Scientist: Which surface does this antibody Fv cover on the M48 family metallopeptidase from Atopobiaceae?

Colleague: A helix face and the neighboring strands and loops, rich in arginine. All structures and binding effects here are computed, not measured.

Scientist: The target sequence is: MAGSSRCPGAPPPDEVYRAEVARRLPEVAARMERAVGARASGWQLRAMSTRWGSCTPGTGRIRINVRLAAYPPACLDYVVAHELTHLLEPGHGERFHVLLARAYPDERAIRALLRRPPHDVAATDSFPAGNTHETAAG

The starting design is: VH: QVQLQESGGGLVNLGGSMTLSCVASGFSLKLYPMSWVRQTPEKTLELVAAIETARDEIYYPDTLKGRVTISRDNAKKTLYLQMSSLNFEDTALYYCAREDDDPDGLAYWGQGTTVTVSS VL: DIELTQSPPSLPVSLGDQVSISCRSSQSLVDSDGDTYLHWYLQKPGQSPKLVIYKASNRASGVPDRFSGSGSGTDFTLKISRVAAEDLGLYFCSQSVQPPITFGSGTKLEIK

Here is the predicted structure of the unmutated complex.
Amino acid sequence: MAGSSRCPGAPPPDEVYRAEVARRLPEVAARMERAVGARASGWQLRAMSTRWGSCTPGTGRIRINVRLAAYPPACLDYVVAHELTHLLEPGHGERFHVLLARAYPDERAIRALLRRPPHDVAATDSFPAGNTHETAAG
Amino acid sequence: QVQLQESGGGLVNLGGSMTLSCVASGFSLKLYPMSWVRQTPEKTLELVAAIETARDEIYYPDTLKGRVTISRDNAKKTLYLQMSSLNFEDTALYYCAREDDDPDGLAYWGQGTTVTVSS
Amino acid sequence: DIELTQSPPSLPVSLGDQVSISCRSSQSLVDSDGDTYLHWYLQKPGQSPKLVIYKASNRASGVPDRFSGSGSGTDFTLKISRVAAEDLGLYFCSQSVQPPITFGSGTKLEIK
């Protein structure tokens, strides 16, 4: 008997998500840095329970939640752009959204996906670029 | 499970060079931030070098830039620290450590390897 | 670099005492995710540092509940409610909110 038999549908270990985000992030970060017009001082991959990402004030180090690997690829793009925009604007007012729109003009669909459990959204394919504040709602 | 084992320390001459190694087991070396931290004879702890994931960003203290290099060989599961132009203040116990996110911080440390700089 | 000022540098105790160790940061250790990236390590004689408290107040696995961490922003305290022999050694606070990781200067907990 497989002692700890994996239930069908059990989520992968965070190590699997970490490997996938690590594979994707160099290209996504470079593209979004150009689109937003800001450069992070460094990147960390984290298994985060309450946030999709964060940006350290003063240094510009960005943390990205590895569990974004369970979501459609555009979700990682969005969260990276969102956190990079905080290098230019710490708040979420009008200026933040103007700056974010450089990289991600319509976050509405992505924001909706990020509010849902990952198994509910894994079957959805591509969406157009979108918007949201979901990095705080995590 | 997670284990870190440093080696390569010893006695070195003033102005010399050395390479320390840290063999990692129980995890994928490239997926975690890794650091070299040294403990001076006065027992203070100082970061010597760190390497991040994904984009391999490297951090050195300003006082060590130009004479230290951190690198890793994921196939050999080994983290390296190269130091040159060694001076007396480099005498220390050198630890390899892994930064984690649950628990957060430097959750795994090796046993250390001692470097002694002599004239 | 973020400076951490740790006090006292030495703390002589009797077993069973309640003790407190202070760590003050030159700037806030709260990141935009709302977490506080202040950690406490114990280094027992002849051993490597071991994580005791992470993110200000969370006990690492296997750490007895006589250890507690508190504080926010820039002022932090590690408290041990009844010091046992296995608690003796060198305590460090450390921050990981931004590179480079930095450490307090240490507090030696030792028998009077």
């Amino acid at each position: 008997m497989a002692g700890s038999s994996r239930c069908p549908g059990a989520p992968p270990p965070d190590e699997v998500y970490r490997a996938e985000v690590a594979r994707r992030l160099p290209e996504v970060a470079a593209r979004m840095e150009r689109a937003v017009g800001a450069r992070a001082s460094g990147w960390q991959l984290r298994a985060m329970s309450t946030r999709w990402g964060s940006c350290t004030p003063g240094t510009g180090r960005i943390r990205i939640n590895v569990r974004l690997a369970a979501y459609p690829p555009a979700c990682l793009d969005y969260v990276v752009a969102h956190e990079l925009t905080h290098l230019l604007e710490p708040g979420h007012g009008e200026r933040f959204h103007v700056l974010l729109a450089r990289a991600y003009p319509d976050e509405r669909a992505i924001r909706a996906l990020l509010r849902r459990p990952p198994h509910d959204v894994a079957a959805t394919d591509s969406f157009p670029a979108g918007n949201t504040h979901e990095t705080a709602a995590g | 499970q997670v284990q870190l084992q440093e080696s390569g320390g010893g006695l070195v001459n003033l102005g010399g060079s050395m390479t320390l190694s840290c063999v990692a087991s129980g995890f994928s070396l490239k997926l975690y931030p890794m650091s070299w931290v040294r403990q001076t004879p006065e027992k203070t702890l100082e970061l010597v070098a760190a390497i991040e994931t994904a984009r391999d960003e490297i951090y050195y203290p300003d006082t060590l830039k130009g004479r230290v290099t951190i690198s890793r060989d994921n196939a050999k599961k080994t983290l390296y620290l190269q130091m040159s132009s060694l001076n007396f203040e480099d005498t220390a116990l050198y630890y390899c450590a892994r930064e984690d996110d649950d628990p957060d911080g430097l959750a795994y440390w090796g046993q250390g390897t001692t470097v002694t700089v002599s004239s | 670099d973020i400076e951490l000022t740790q006090s006292p540098p030495s703390l002589p105790v009797s077993l069973g005492d309640q003790v407190s160790i202070s760590c003050r940061s030159s700037q806030s250790l709260v990141d935009s995710d709302g977490d506080t990236y202040l950690h406490w390590y114990l280094q027992k004689p002849g051993q490597s540092p071991k994580l005791v408290i992470y993110k200000a107040s969370n006990r690492a696995s296997g750490v007895p509940d006589r250890f507690s961490g508190s504080g926010s922003g820039t002022d932090f305290t590690l408290k041990i409610s009844r010091v046992a022999a296995e608690d003796l050694g060198l305590y460090f606070c450390s921050q990981s909110v931004q590179p480079p990781i930095t450490f307090g200067s240490g507090t030696k907990l030792e028998i009077k």

I'll mark the binder's heavy and light chains H: and L:, leave target residues unprefixed, and number each chain sequentially.

The first variant combines H:D104A, L:S32N, L:D33H and L:T36S. Initially H:D104 pairs with R46, L:S32 hydrogen-bonds to C55's backbone, L:D33 touches M48, R51 and S54, and L:T36 has no steady partner. Tell me what this does to affinity.

Colleague: Raises it, in the prediction, so this becomes the parent sequence. L:N32 adds a backbone-to-backbone hydrogen bond with C55, and L:H33 bonds to G53's backbone. Gripping that strand may outweigh losing the R46 salt bridge.

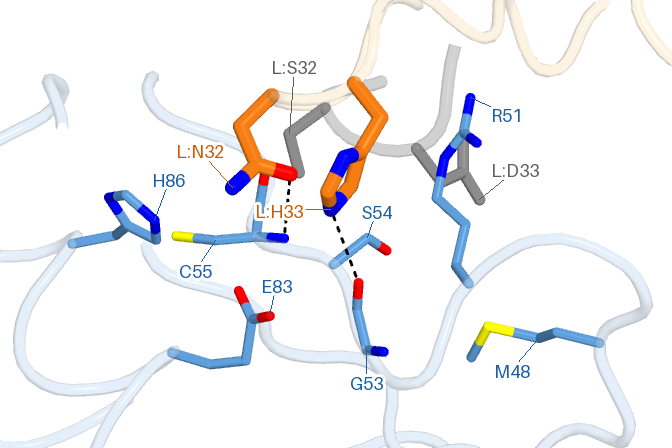
L:D33H and L:S32N near R51, G53 and C55, with old side chains gray, new ones orange and target residues blue. Here and below, any dashes link polar atoms that lie close in one sampled model; the text goes by what most predictions agree on, which may be fewer bonds.

Scientist: H:A104G changes a residue without steady contacts, while L:N32S and L:H33D reverse those strand-contacting substitutions. Should I worry about binding?

Colleague: Yes, it is predicted to worsen. The added C55 and G53 bonds disappear, suggesting they matter, though glycine's flexibility could contribute.

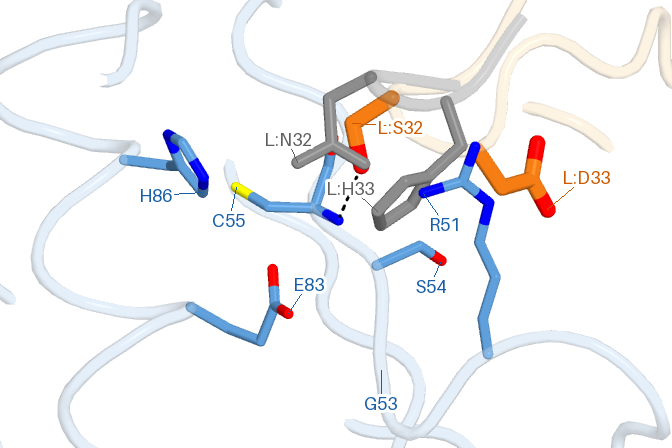
L:N32S and L:H33D beside R51, G53, S54 and C55.

Scientist: H:Y32 hydrogen-bonds to E15 and lies against R18, H:Y59 bonds to R61, and L:V97 touches T56. Can H:Y32S, H:Y59D and L:V97Q be regarded as beneficial?

Colleague: No, they are predicted to be highly detrimental. H:D59 pairs with R61 and L:Q97 still meets T56, but H:S32 hardly reaches the helix. Losing the tyrosine's ring and hydrogen bond is a likely cost.

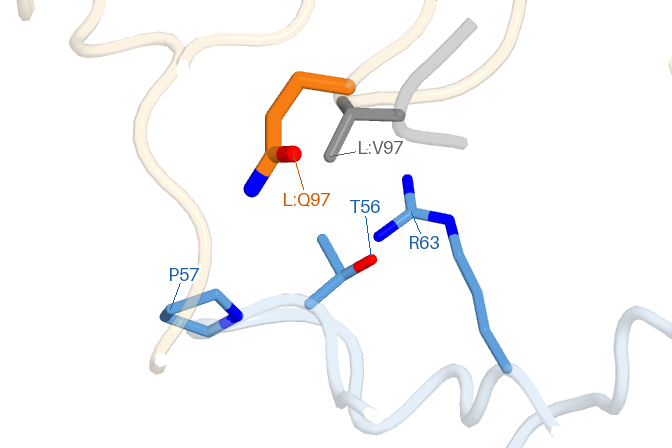
L:V97Q with T56, P57 and R63.

Scientist: H:S28 grazes E15, H:R55 rests on W43 near R39, and L:P99 touches R61. Is the H:S28T, H:R55F, L:P99Q variant a weaker or stronger partner?

Colleague: Stronger, as modelled, and it becomes the parent sequence. H:F55 settles against L25, P26 and W43, H:T28 hydrogen-bonds to E15, and L:Q99 only brushes R61. Phenylalanine plausibly suits that hydrophobic patch while removing repulsion from R39.

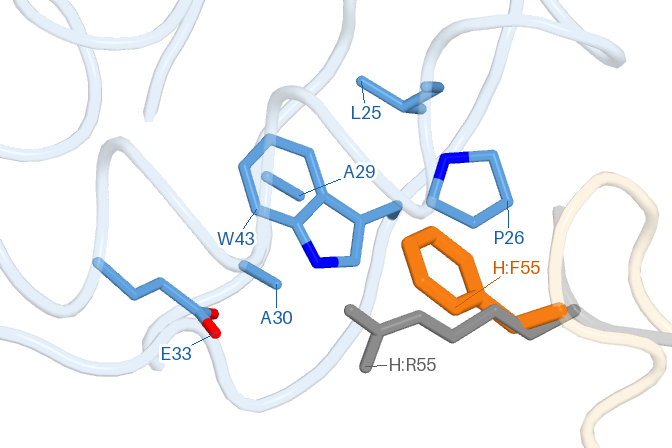
H:R55F among L25, P26, A29 and W43.

Scientist: H:P33 skims R18, H:E99 bonds to Q44, and H:D102 brushes R46, A47 and S49. Should H:P33A with H:E99D and H:D102E be avoided?

Colleague: Not necessarily; the predicted effect is neutral, so the parent sequence stays. The shorter H:D99 loses the Q44 bond, which seems dispensable here, and the other two contact little.

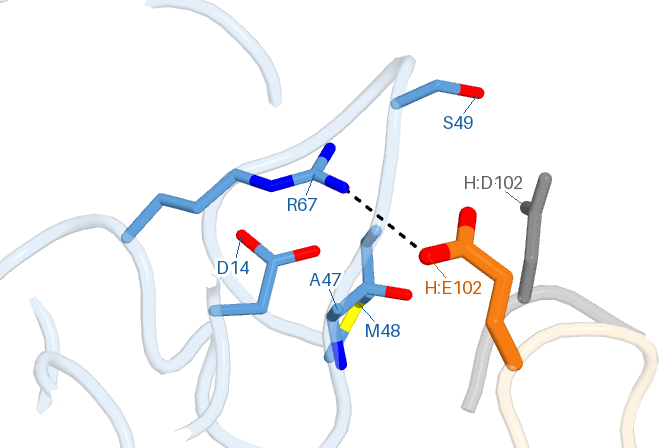
H:D102E near A47, M48, S49 and R67.

Scientist: H:L31 covers E15, R18 and A19, H:Y32 bonds to E15, and H:A104 scarcely meets R46. Assess whether H:L31I, H:Y32F and H:A104S damage binding.

Colleague: They do; computed binding suffers badly. H:I31 keeps leucine's contacts and H:S104 bonds to R46, but H:F32 loses the E15 hydrogen bond. The missing hydroxyl is the main suspect, although it isn't changed alone.

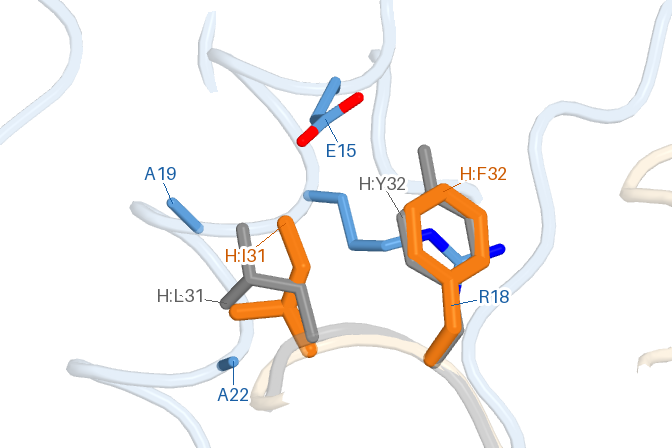
H:L31I and H:Y32F with E15, R18 and A19.

Scientist: L:H33 bonds to G53, L:Y37 leans on R63, and L:V97 contacts T56 and R63. What do L:H33Y, L:Y37W and L:V97E do to affinity?

Colleague: They leave predicted affinity about unchanged and aren't kept. L:E97 gains a salt bridge to R63 and hydrogen bonds to T56 and T59, while L:W37 also reaches R46. L:Y33 loses the G53 bond, so gains and losses may cancel.

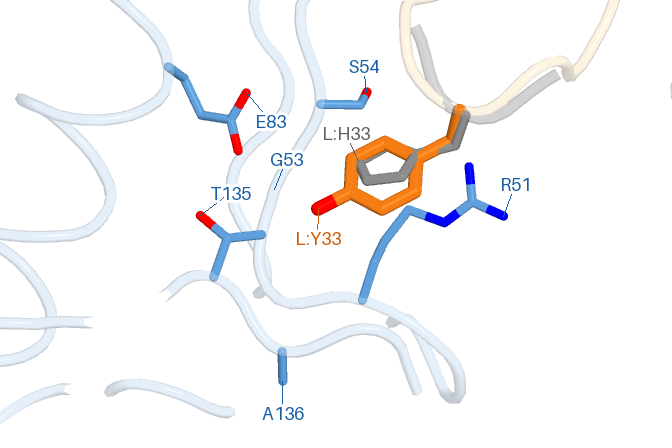
L:H33Y beside R51, G53 and S54.

Scientist: H:F55G, L:N32T and L:H33N replace residues contacting the hydrophobic patch, C55 and G53, respectively. Any cause for concern?

Colleague: Yes, binding is predicted to worsen greatly. L:T32 and L:N33 preserve the strand hydrogen bonds, whereas H:G55 has no side chain to cover L25, P26 and W43. That loss probably dominates.

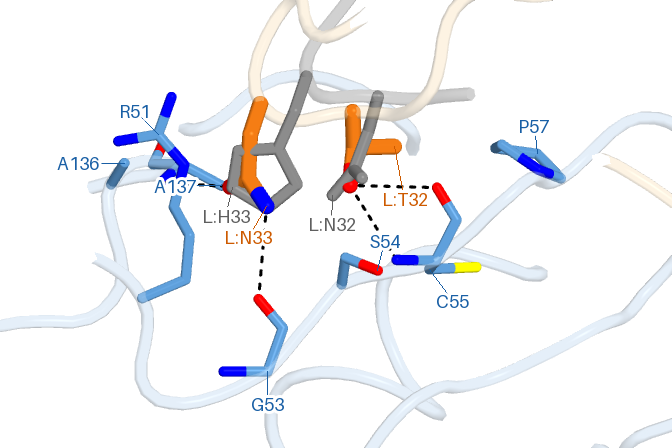
L:N32T and L:H33N near R51, G53, C55 and P57.

Scientist: H:P33 skims R18, H:T53 lightly touches R18 and L45, and H:E99 bonds to Q44. Can H:P33A, H:T53A and H:E99D count as beneficial?

Colleague: Yes, by prediction, and this becomes the parent sequence. Both alanines make only glancing contact, but H:D99 and H:E52 now form salt bridges with R46, and H:E52 takes over Q44. Since H:P33A and H:E99D are neutral alongside H:D102E, the smaller H:A53 may help this rearrangement.

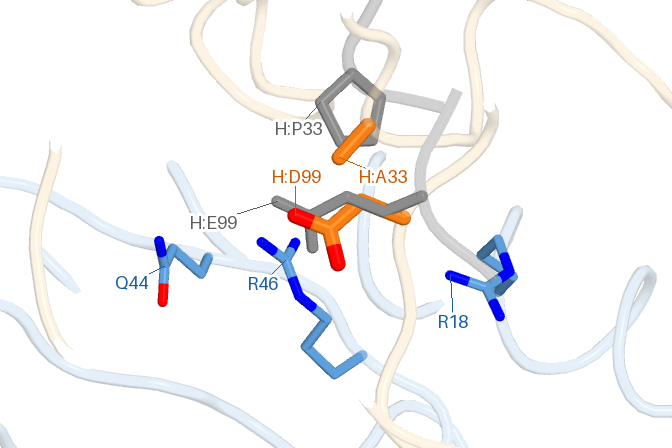
H:E99D and H:P33A with R18, Q44 and R46.

Scientist: H:T28 bonds to E15, H:L31 lies along the helix, H:A33 grazes R46, and H:D101 meets R46 and M48. Do H:T28P, H:L31R, H:A33Y and H:D101S make a weaker or stronger partner?

Colleague: Much weaker, the prediction suggests. No reliable binding arrangement emerges, so contacts can't explain it. Proline does lack a backbone hydrogen-bond donor, and arginine might repel R18.

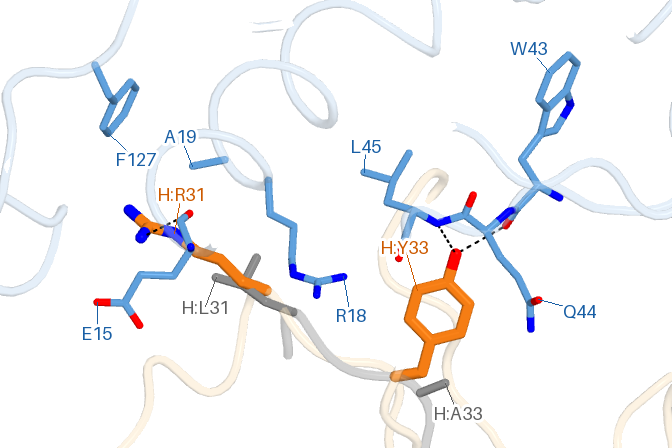
H:L31R and H:A33Y with E15, R18, A19 and Q44.

Scientist: L:N32 bonds to C55 and E83, L:D35 pairs with R51, and L:V97 contacts T56 and R63. Should L:N32Y with L:D35L and L:V97Y be avoided?

Colleague: Yes, predicted binding drops sharply. Both tyrosines reach P57, but L:Y32 loses asparagine's side-chain hydrogen bonds, and L:L35 touches R51 without balancing its charge. Extra packing apparently cannot replace those polar interactions.

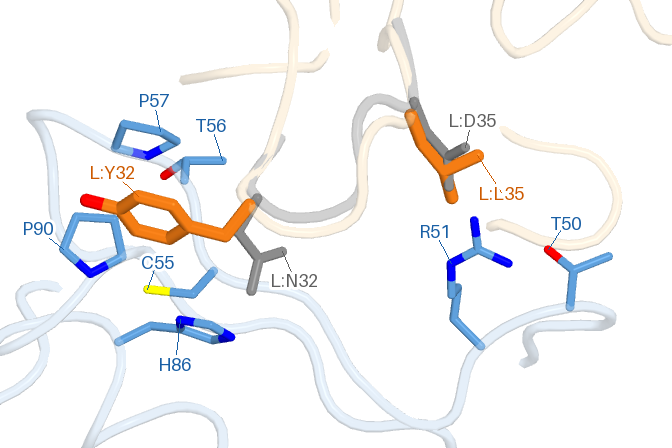
L:N32Y and L:D35L near R51, C55, P57 and H86.

Scientist: H:E52 engages Q44 and R46, H:A54 touches L45, and H:F55 covers the hydrophobic patch. Assess whether H:E52S, H:A54L and H:F55Y harm binding.

Colleague: They do; modelled binding suffers greatly. H:S52 loses both partners, H:L54 meets A22 and L25 instead, and H:Y55 retains only P26. Lost charge pairing and crowding at the patch could both contribute.

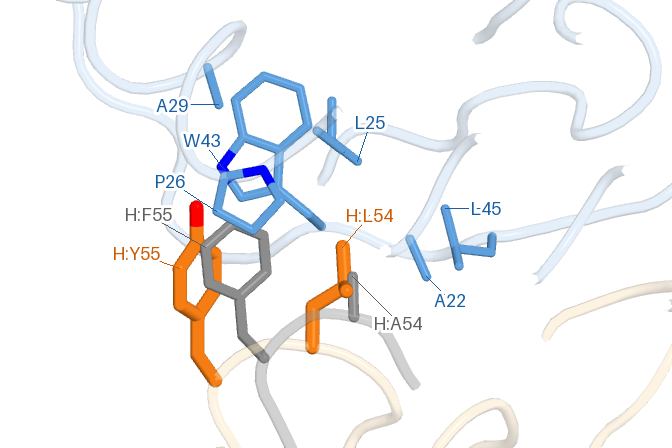
H:A54L and H:F55Y among A22, L25, P26 and W43.

Scientist: H:F27 brushes E15, L:N32 bonds to C55 and E83, and L:S96 skims R63. Tell me how H:F27Y, L:N32D and L:S96F affect affinity.

Colleague: They lower predicted affinity substantially. Neither new ring gains much contact. L:D32 holds C55 but puts negative charge beside E83, probably causing repulsion. The H:Y32 bond to E15 also disappears.

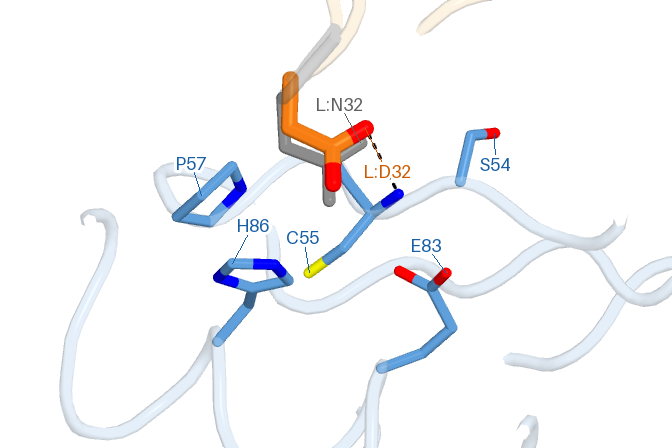
L:N32D beside S54, C55 and E83.

Scientist: H:F55 covers the patch, H:D100 engages R18 and A47's backbone, and L:D35 pairs with R51. Should I worry about H:F55L, H:D100T and L:D35E?

Colleague: Yes, binding is expected to worsen. H:L55 keeps all three patch contacts, but H:T100 and L:E35 lose their predecessors' salt bridges, the likelier cause. Glutamate keeps the charge, so length seems to matter near R51.

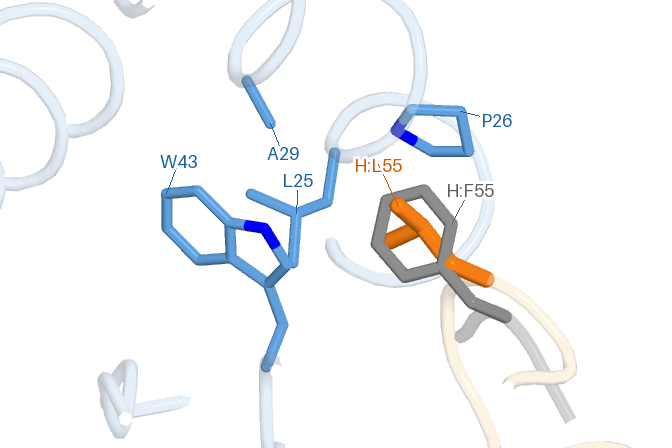
H:F55L with L25, P26, A29 and W43.

Scientist: H:Y32 bonds to E15, H:A33 grazes R46, H:Y59 brushes G42, and L:K55 has no steady partner. Are H:Y32H, H:A33V, H:Y59V and L:K55N beneficial?

Colleague: No, they are computed to be detrimental. H:H32 preserves the E15 bond, neither valine holds the target, and L:N55 only skims R46. H:E52 switches from Q44 and R46 to R61, so the damage may be indirect.

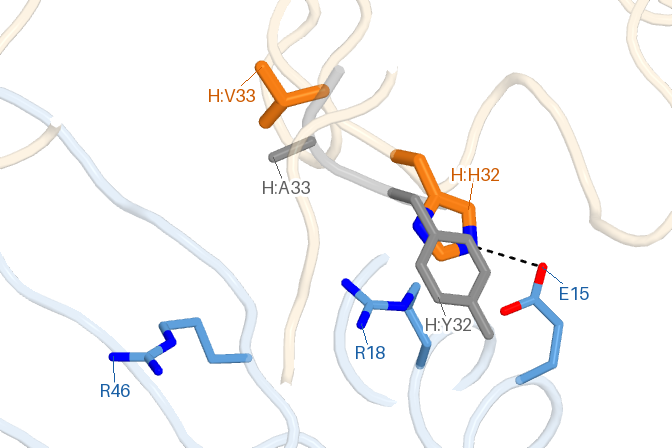
H:Y32H and H:A33V near E15, R18 and R46.

Scientist: Which design comes out best overall?

Colleague: The one carrying H:S28T, H:P33A, H:T53A, H:R55F, H:E99D, H:D104A, L:S32N, L:D33H and L:T36S. It is predicted to bind far better than the start, with a confidently modelled interface: VH: QVQLQESGGGLVNLGGSMTLSCVASGFTLKLYAMSWVRQTPEKTLELVAAIEAAFDEIYYPDTLKGRVTISRDNAKKTLYLQMSSLNFEDTALYYCARDDDDPAGLAYWGQGTTVTVSS VL: DIELTQSPPSLPVSLGDQVSISCRSSQSLVDNHGDSYLHWYLQKPGQSPKLVIYKASNRASGVPDRFSGSGSGTDFTLKISRVAAEDLGLYFCSQSVQQPITFGSGTKLEIK

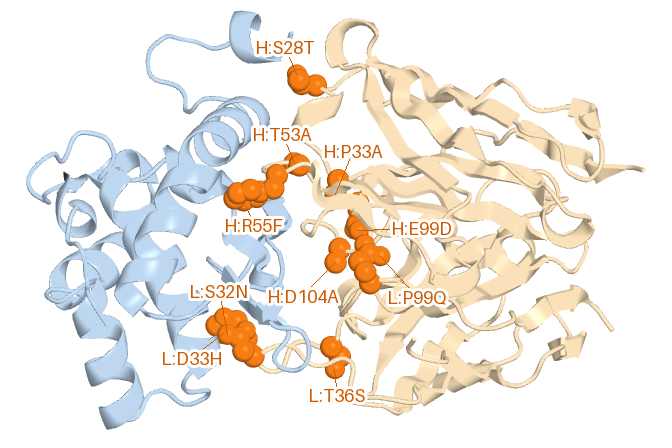
The whole final complex, with the target pale blue, the binder pale orange and substituted side chains as orange spheres.

Scientist: So what does this target want from a binder?

Colleague: The substitutions come in groups, so individual preferences are inferred. On the helix, the predictions favor hydrogen-bond donors for E15, namely H:T28 and H:Y32, with H:L31 packing alongside. They favor a large hydrophobic side chain, H:F55, over L25, P26 and W43, with small neighbors at H:A53 and H:A54.

They also favor well-placed acids facing the arginines: H:E52 and H:D99 at R46, H:D100 at R18, and L:D35 at R51. Polar L:N32 and L:H33 suit the backbone of C55 and G53. They argue against uncovering the hydrophobic patch, removing H:Y32's bond to E15, placing an acid beside E83, or trading these polar contacts for bulk.